# Substitutions at the interface of an antibody Fv and a DUF905 protein

The starting design is an antibody Fv that lies across the strands and a neighbouring helical region of a DUF905 domain-containing protein from Enterobacterales. All structures and binding effects described here are predicted by computation, not measured.

Target: MHTEPALSLPDGPFTRHQATSLTELYKNVAIEDDQGTHFRLVVRYNGTMVWRAWNFEPEAGRLLNCYITSYGIRKP

Starting design: VH: QVQLVQSGAEVKKPGSSVKVSCKASGGSFRNLIFSWVRQAPGQGLEWMGGIVPLVGFANYAQKFQGRVTITADESTSTAYMELSSLRSEDTAVYYCARDVFGPGDDTRVLDVWGQGTLVTVSS VL: AIRMTQSPSSVSASVGDRVTITCRASQGIENDLAWYQQKPGRAPKLLISTASTRESGVPSRFSGGGSGRGFTLTISSLQLEDFATYYCQQNYITRFTFGQGTKVEIK

Computed backbone of the complex, before any changes:
Amino acid sequence: MHTEPALSLPDGPFTRHQATSLTELYKNVAIEDDQGTHFRLVVRYNGTMVWRAWNFEPEAGRLLNCYITSYGIRKP
Amino acid sequence: QVQLVQSGAEVKKPGSSVKVSCKASGGSFRNLIFSWVRQAPGQGLEWMGGIVPLVGFANYAQKFQGRVTITADESTSTAYMELSSLRSEDTAVYYCARDVFGPGDDTRVLDVWGQGTLVTVSS
Amino acid sequence: AIRMTQSPSSVSASVGDRVTITCRASQGIENDLAWYQQKPGRAPKLLISTASTRESGVPSRFSGGGSGRGFTLTISSLQLEDFATYYCQQNYITRFTFGQGTKVEIK
Repeated sequence: MHTEPALSLPDGPFTRHQATSLTELYKNVAIEDDQGTHFRLVVRYNGTMVWRAWNFEPEAGRLLNCYITSYGIRKP
Repeated sequence: QVQLVQSGAEVKKPGSSVKVSCKASGGSFRNLIFSWVRQAPGQGLEWMGGIVPLVGFANYAQKFQGRVTITADESTSTAYMELSSLRSEDTAVYYCARDVFGPGDDTRVLDVWGQGTLVTVSS
Repeated sequence: AIRMTQSPSSVSASVGDRVTITCRASQGIENDLAWYQQKPGRAPKLLISTASTRESGVPSRFSGGGSGRGFTLTISSLQLEDFATYYCQQNYITRFTFGQGTKVEIK
């Protein structure tokens, strides 16, 4: 049962606001390689990267959502 | 030691389909991502696509979109690649490879390769 | 798609020679580049990740360099077992692409 649809990325490219919302919710999700106009959203688990994608990639949100669902650790 | 063992060689007629399997065994996996790479005789490596088994999501190179279907069975640690509407230029060795983030954290690599499956398309 | 172009297509060299292979990307890819070695009849083998990091067990005569759009693989003193075709591969974006390969042959 999904209780927070706004907590997931769109299936394709995503915005900084959408990424920032996830970084505020999960302690192991971060914006990295920030170039200003584009950036990566990264999922790490036990210090090891498990996925990454640029915000502009086709299907980026779909794959990131899968990894956040599987590895995301919510902040208290 | 992680090993990828592929199904055996196949001879196919033009217009048919082939489905190649890739079974992972041994070791432990941090990240269960499979990529498929082919190599026509005397030619270079060509990435076809990959799959994230946990959600069954596949991603394909544009060239193969519409002809290739990549699937995975997590319970048997087996990935599959099916190529349809075969043509003679699809004659190639088809490799599966484990796609992982390496020790350096920030790079995806194909660190373990299957032995390859020769698919010959002839009339 | 990000195109990866290798040069030369082939090189003939003697044991002990220094061999340098180049790989160019159609856009900047930072250091998100890997190198693979493939011997005839064999599957490719990962040599270098992150442009310059040798994979475990890879001899120190292999070194990688470059960033952005231009990369090199150097074999400082070619050995008989280094006969192979070498491929670069970008992992900057999810859809990987390989260079077309460089064949290293012994004179």

Binder residues are marked HC (heavy chain) or LC (light chain), and unmarked residues are the target's. Numbering runs sequentially along each chain rather than following an antibody scheme.

HC Val52 and HC Val55 rest on the helical residues Tyr67 and Cys66. HC Phe101 covers the strand from Met49 to Arg52, while HC Asp106 pairs with Arg44. LC Asp32 forms salt bridges with Arg40 and Arg52, LC Tyr92 lies against Trp54, and LC Thr94 hydrogen-bonds to Glu57.

## 1. HC L54K

With HC L54K, the Fv is predicted to bind better. The CDR-H2 leucine only grazes Ser70, whereas lysine lies against Tyr71, probably because its longer side chain can reach the ring. This candidate becomes the working design.

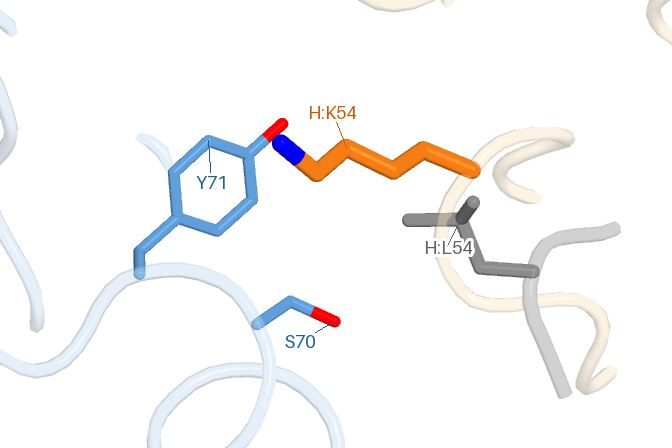
HC L54K near target Ser70 and Tyr71, with the old side chain gray, the new one orange and target residues blue. Here and below, any dashes link polar atoms that lie close in one sampled model; the text follows the consensus of the predictions, so the two can differ.

## 2. HC N59E + HC F101M

HC N59E + HC F101M gives a large predicted loss. In the working design, the asparagine contacts Leu63 and the phenylalanine spans Met49 to Arg52. Flexible methionine may replace that flat ring poorly, but the candidate cannot be placed reliably, and neither substitution is isolated.

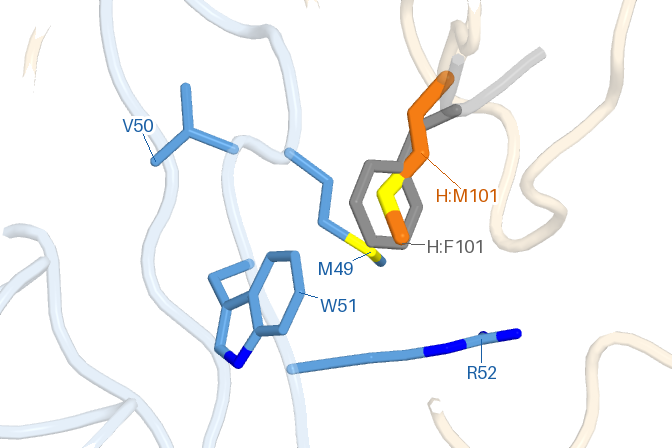
HC F101M beside target Met49 to Arg52.

## 3. HC V55M + LC I93K

The candidate carrying HC V55M + LC I93K ranks far worse. It replaces a valine against Cys66 and Tyr67 and an isoleucine against Phe56 and Glu57. Longer, more mobile chains may suit one or both sites badly, although no dependable structure emerges to show this.

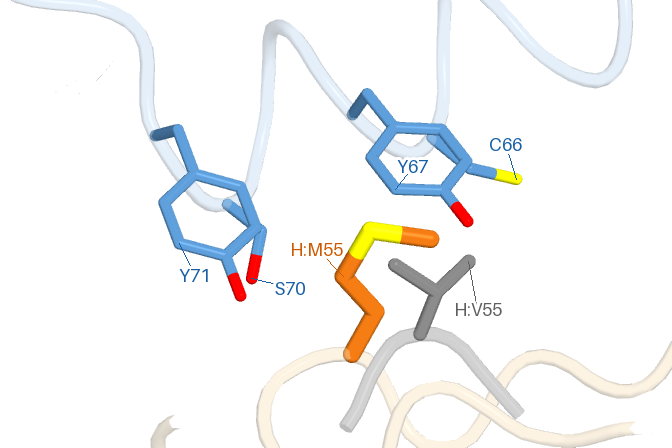
HC V55M with target Cys66, Tyr67, Ser70 and Tyr71.

## 4. LC D32Q + LC Y92R

The modelled interaction gets much weaker with LC D32Q + LC Y92R. The original aspartate pairs with Arg40 and Arg52, and the tyrosine rests on Trp54. The new arrangement is uncertain, but removing a negative charge and adding a positive one near these arginines is plausibly unfavourable.

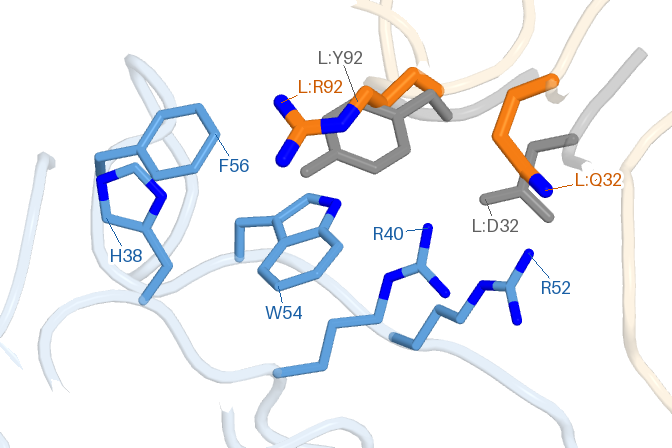
LC D32Q + LC Y92R around target Arg40, Arg52 and Trp54.

## 5. HC K54W + HC F101M

HC K54W + HC F101M is predicted to bind far worse. The side chains lying on Tyr71 and along Met49 to Arg52 both change, and their new contacts are unresolved. Sharing HC F101M with candidate 2 casts suspicion on the methionine, though the bulky tryptophan could contribute.

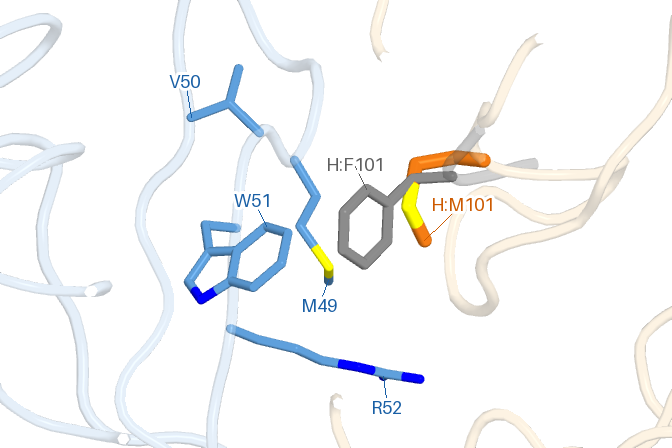
HC F101M alongside target Met49, Val50, Trp51 and Arg52.

## 6. HC V55P + HC D106P

A predicted loss follows HC V55P + HC D106P. HC Pro55 leaves Cys66 and Tyr67 and merely brushes Ser70. HC Pro106 retains the backbone hydrogen bond to Arg52 but gives up the Arg44 salt bridge and the Met49 contact. LC Asn91 also loses its backbone bond to Arg52, so the cost may be spread across several sites.

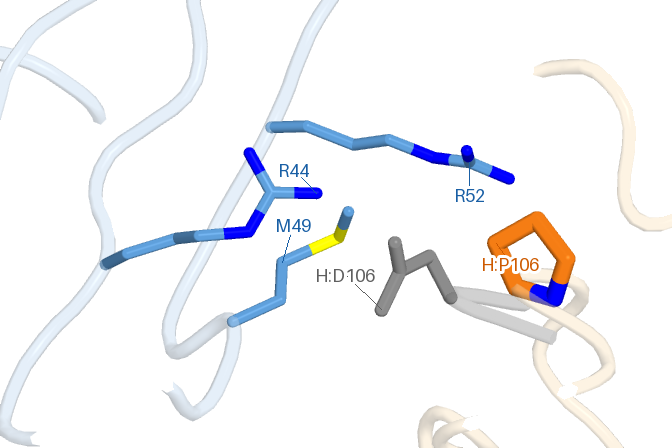
HC D106P with target Arg44, Met49 and Arg52.

## 7. HC F101Y + HC D106H

HC F101Y + HC D106H ranks far worse than the working design. Tyrosine preserves the ring's contacts and adds a hydrogen bond to the Arg52 backbone. Histidine releases Arg44 and Met49, which HC Asp105 takes over, and LC Asn91 again loses its backbone bond to Arg52. These nearly balanced exchanges do not explain so large an effect.

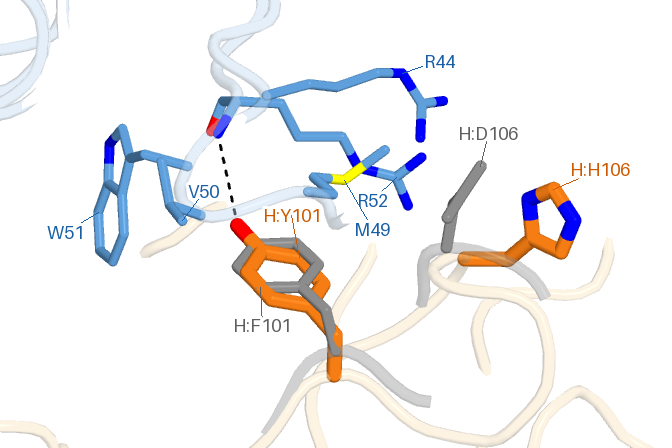
HC F101Y + HC D106H with target Arg44 and Met49 to Arg52.

## 8. HC V52P + LC I93T

HC V52P + LC I93T yields a predicted gain. Proline keeps valine's contact with Tyr67, while threonine stays on Glu57 but leaves Phe56. HC Asp105 replaces HC Asp106 at Arg44 and Met49 and hydrogen-bonds to the Met49 backbone. Proline may stiffen CDR-H2, or polar threonine may better suit the neighbouring glutamate; their effects cannot be separated. Both enter the working design.

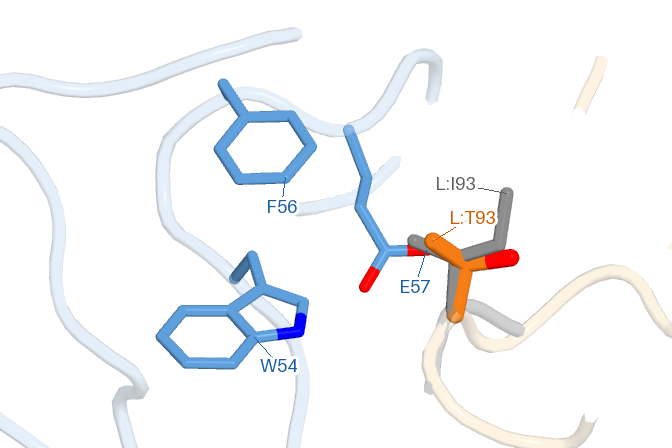
LC I93T near target Trp54, Phe56 and Glu57.

## 9. HC P52I + HC N59H

With HC P52I + HC N59H, the modelled interaction gets much weaker. Isoleucine still meets Tyr67, and histidine adds Trp51 to the existing Leu63 contact. However, the hydrogen bonds from HC Asn31 to Tyr71 and from HC Asp105 to Met49 disappear, suggesting that added bulk shifts the neighbouring loops.

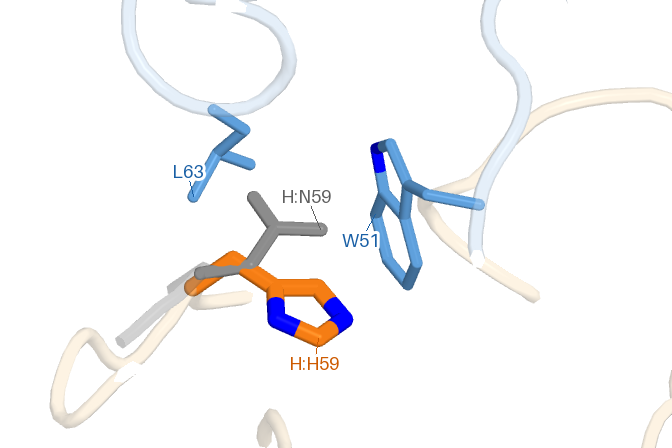
HC N59H with target Trp51 and Leu63.

## 10. LC E30G

LC E30G leaves predicted binding essentially unchanged. This CDR-L1 glutamate pairs with Arg40 in the starting design but only skims Gln35 and Trp54 in the working design. Glycine makes no lasting contact, so the side chain appears dispensable here. The substitution is not retained.

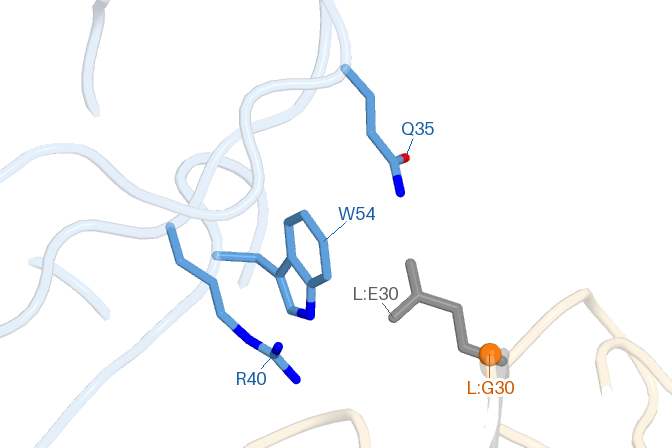
LC E30G near target Gln35, Arg40 and Trp54.

## 11. HC P52I + LC E30Y

HC P52I + LC E30Y is predicted to bind worse. Unlike the loosely engaged glutamate, tyrosine settles against Asp33, Gln35 and Trp54 and hydrogen-bonds to Asp33. Yet HC Ile52 meets Trp51 instead of Tyr67, HC Val55 leaves Tyr67, HC Phe57 leaves Cys66, and HC Asn31 loses its bond to Tyr71. Poorer seating on the helix may outweigh the added contacts.

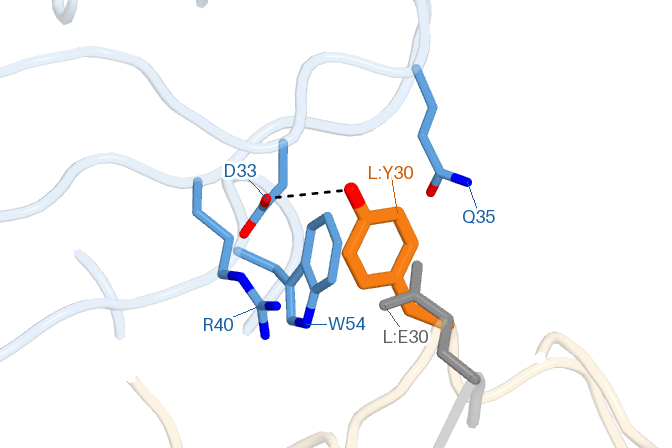
LC E30Y with target Asp33, Gln35, Arg40 and Trp54.

## 12. HC V55F + HC D105S

HC V55F + HC D105S ranks about level with the working design and is not adopted. Phenylalanine keeps Cys66 and Tyr67 and extends to Ser70, while HC Asn31 and HC Lys54 lose interactions with Tyr71. Serine forfeits the Arg44 salt bridge and scarcely reaches Met49. Gains and losses may cancel.

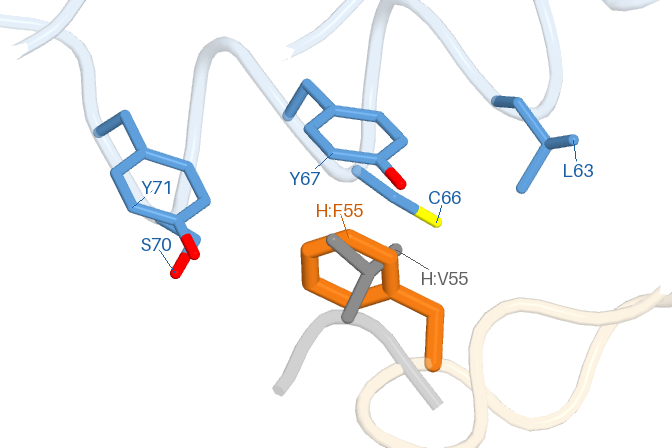
HC V55F among target Leu63, Cys66, Tyr67, Ser70 and Tyr71.

## 13. HC I33Y + HC F101K

The modelled interaction gets weaker with HC I33Y + HC F101K. Both original side chains touch Trp51, the phenylalanine covering its neighbours too, and neither replacement holds a stable contact. Lost hydrophobic packing is a likely cause, though it does not explain why the loss is milder than in the candidates carrying HC F101M.

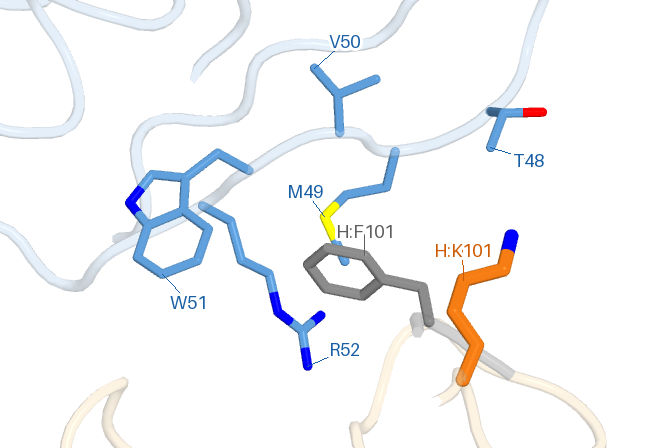
HC F101K beside target Thr48 to Arg52.

## 14. HC F57V + LC Y92L

No clear predicted change accompanies HC F57V + LC Y92L, and the working design stands. Valine keeps Cys66 but releases Arg62 and Leu63, while the HC Ala58 backbone gains a hydrogen bond to Arg62. Leucine reproduces tyrosine's packing on Trp54 and its backbone bonds to Arg40 and Trp54. Neither aromatic ring seems essential.

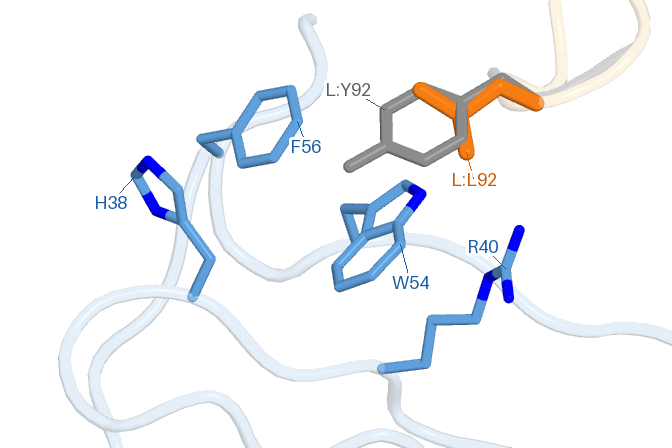
LC Y92L with target His38, Arg40, Trp54 and Phe56.

## 15. LC T94G

LC T94G alone produces a large predicted loss. This CDR-L3 threonine nestles against Trp51, Ala53 and Glu57, bonding to the glutamate through both hydroxyl and backbone. Glycine keeps only the backbone bond, and heavy-chain hydrogen bonds to Tyr71 and Met49 also lapse. Threonine's combination of compact packing and a polar group probably anchors the loop, which glycine may also loosen.

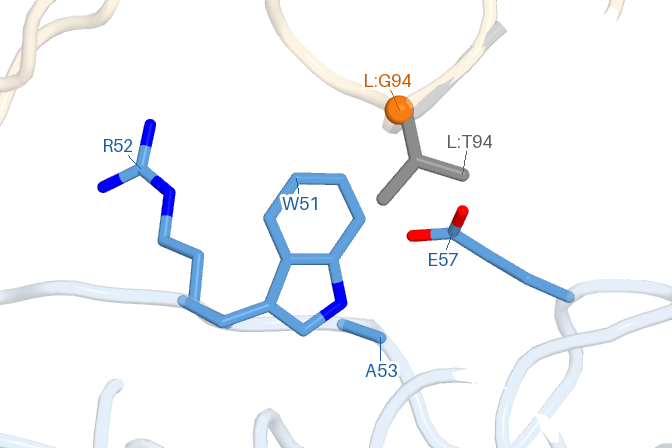
LC T94G among target Trp51, Arg52, Ala53 and Glu57.

## 16. HC F57A + HC G102L

HC F57A + HC G102L ranks better and is carried forward. Alanine keeps Cys66 while releasing Arg62 and Leu63, the HC Ala58 backbone bonds to Arg62, and the Arg44 salt bridge returns from HC Asp105 to HC Asp106. The same Arg62 bond appears in candidate 14 without a predicted gain, so it is an incomplete explanation. HC Leu102, like glycine, has no persistent target contact but might restrain CDR-H3. Neither substitution can be credited alone.

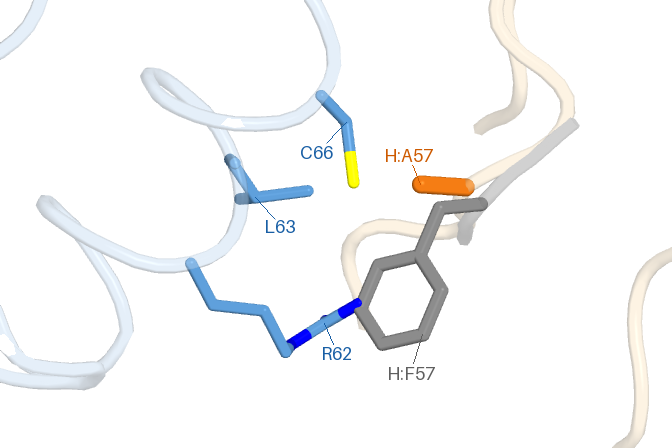
HC F57A near target Arg62, Leu63 and Cys66.

## The resulting design and the target's preferences

The best design carries HC V52P + HC L54K + HC F57A + HC G102L + LC I93T. It ranks far better than the start, and its interface is predicted with confidence.

Final design: VH: QVQLVQSGAEVKKPGSSVKVSCKASGGSFRNLIFSWVRQAPGQGLEWMGGIPPKVGAANYAQKFQGRVTITADESTSTAYMELSSLRSEDTAVYYCARDVFLPGDDTRVLDVWGQGTLVTVSS VL: AIRMTQSPSSVSASVGDRVTITCRASQGIENDLAWYQQKPGRAPKLLISTASTRESGVPSRFSGGGSGRGFTLTISSLQLEDFATYYCQQNYTTRFTFGQGTKVEIK

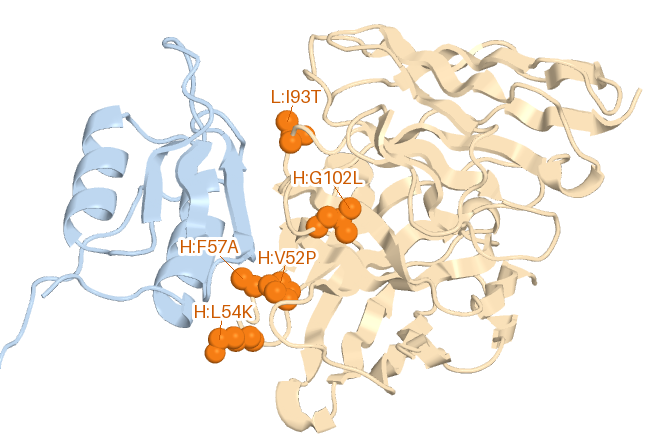
The final complex, with the target pale blue, the binder pale orange and side chains that differ from the start as orange spheres.

The predictions favour hydrophobic cover for the strand around Trp51, with phenylalanine at HC 101 and isoleucine at HC 33, together with a threonine at LC 94 that both packs and bonds to Glu57. They also favour acidic partners for the target's arginines: LC Asp32 for Arg40 and Arg52, and an aspartate at HC 105 or HC 106 for Arg44. Of these preferences, only LC Thr94 is isolated by a single substitution.

Along the helix, the favoured arrangement has proline at HC 52 and a hydrophobic side chain at HC 55 against Tyr67, with HC Lys54 and HC Asn31 reaching Tyr71. A small residue suffices at HC 57, leucine appears acceptable at LC 92, and LC 30 needs no side chain.

The predictions disfavour glycine at LC 94. Paired substitutions argue more tentatively against replacing HC Phe101 or HC Asp106, placing isoleucine at HC 52, or making the light chain more positive near Arg40 and Arg52. Added contacts alone do not ensure a predicted gain, particularly when established ones are lost elsewhere.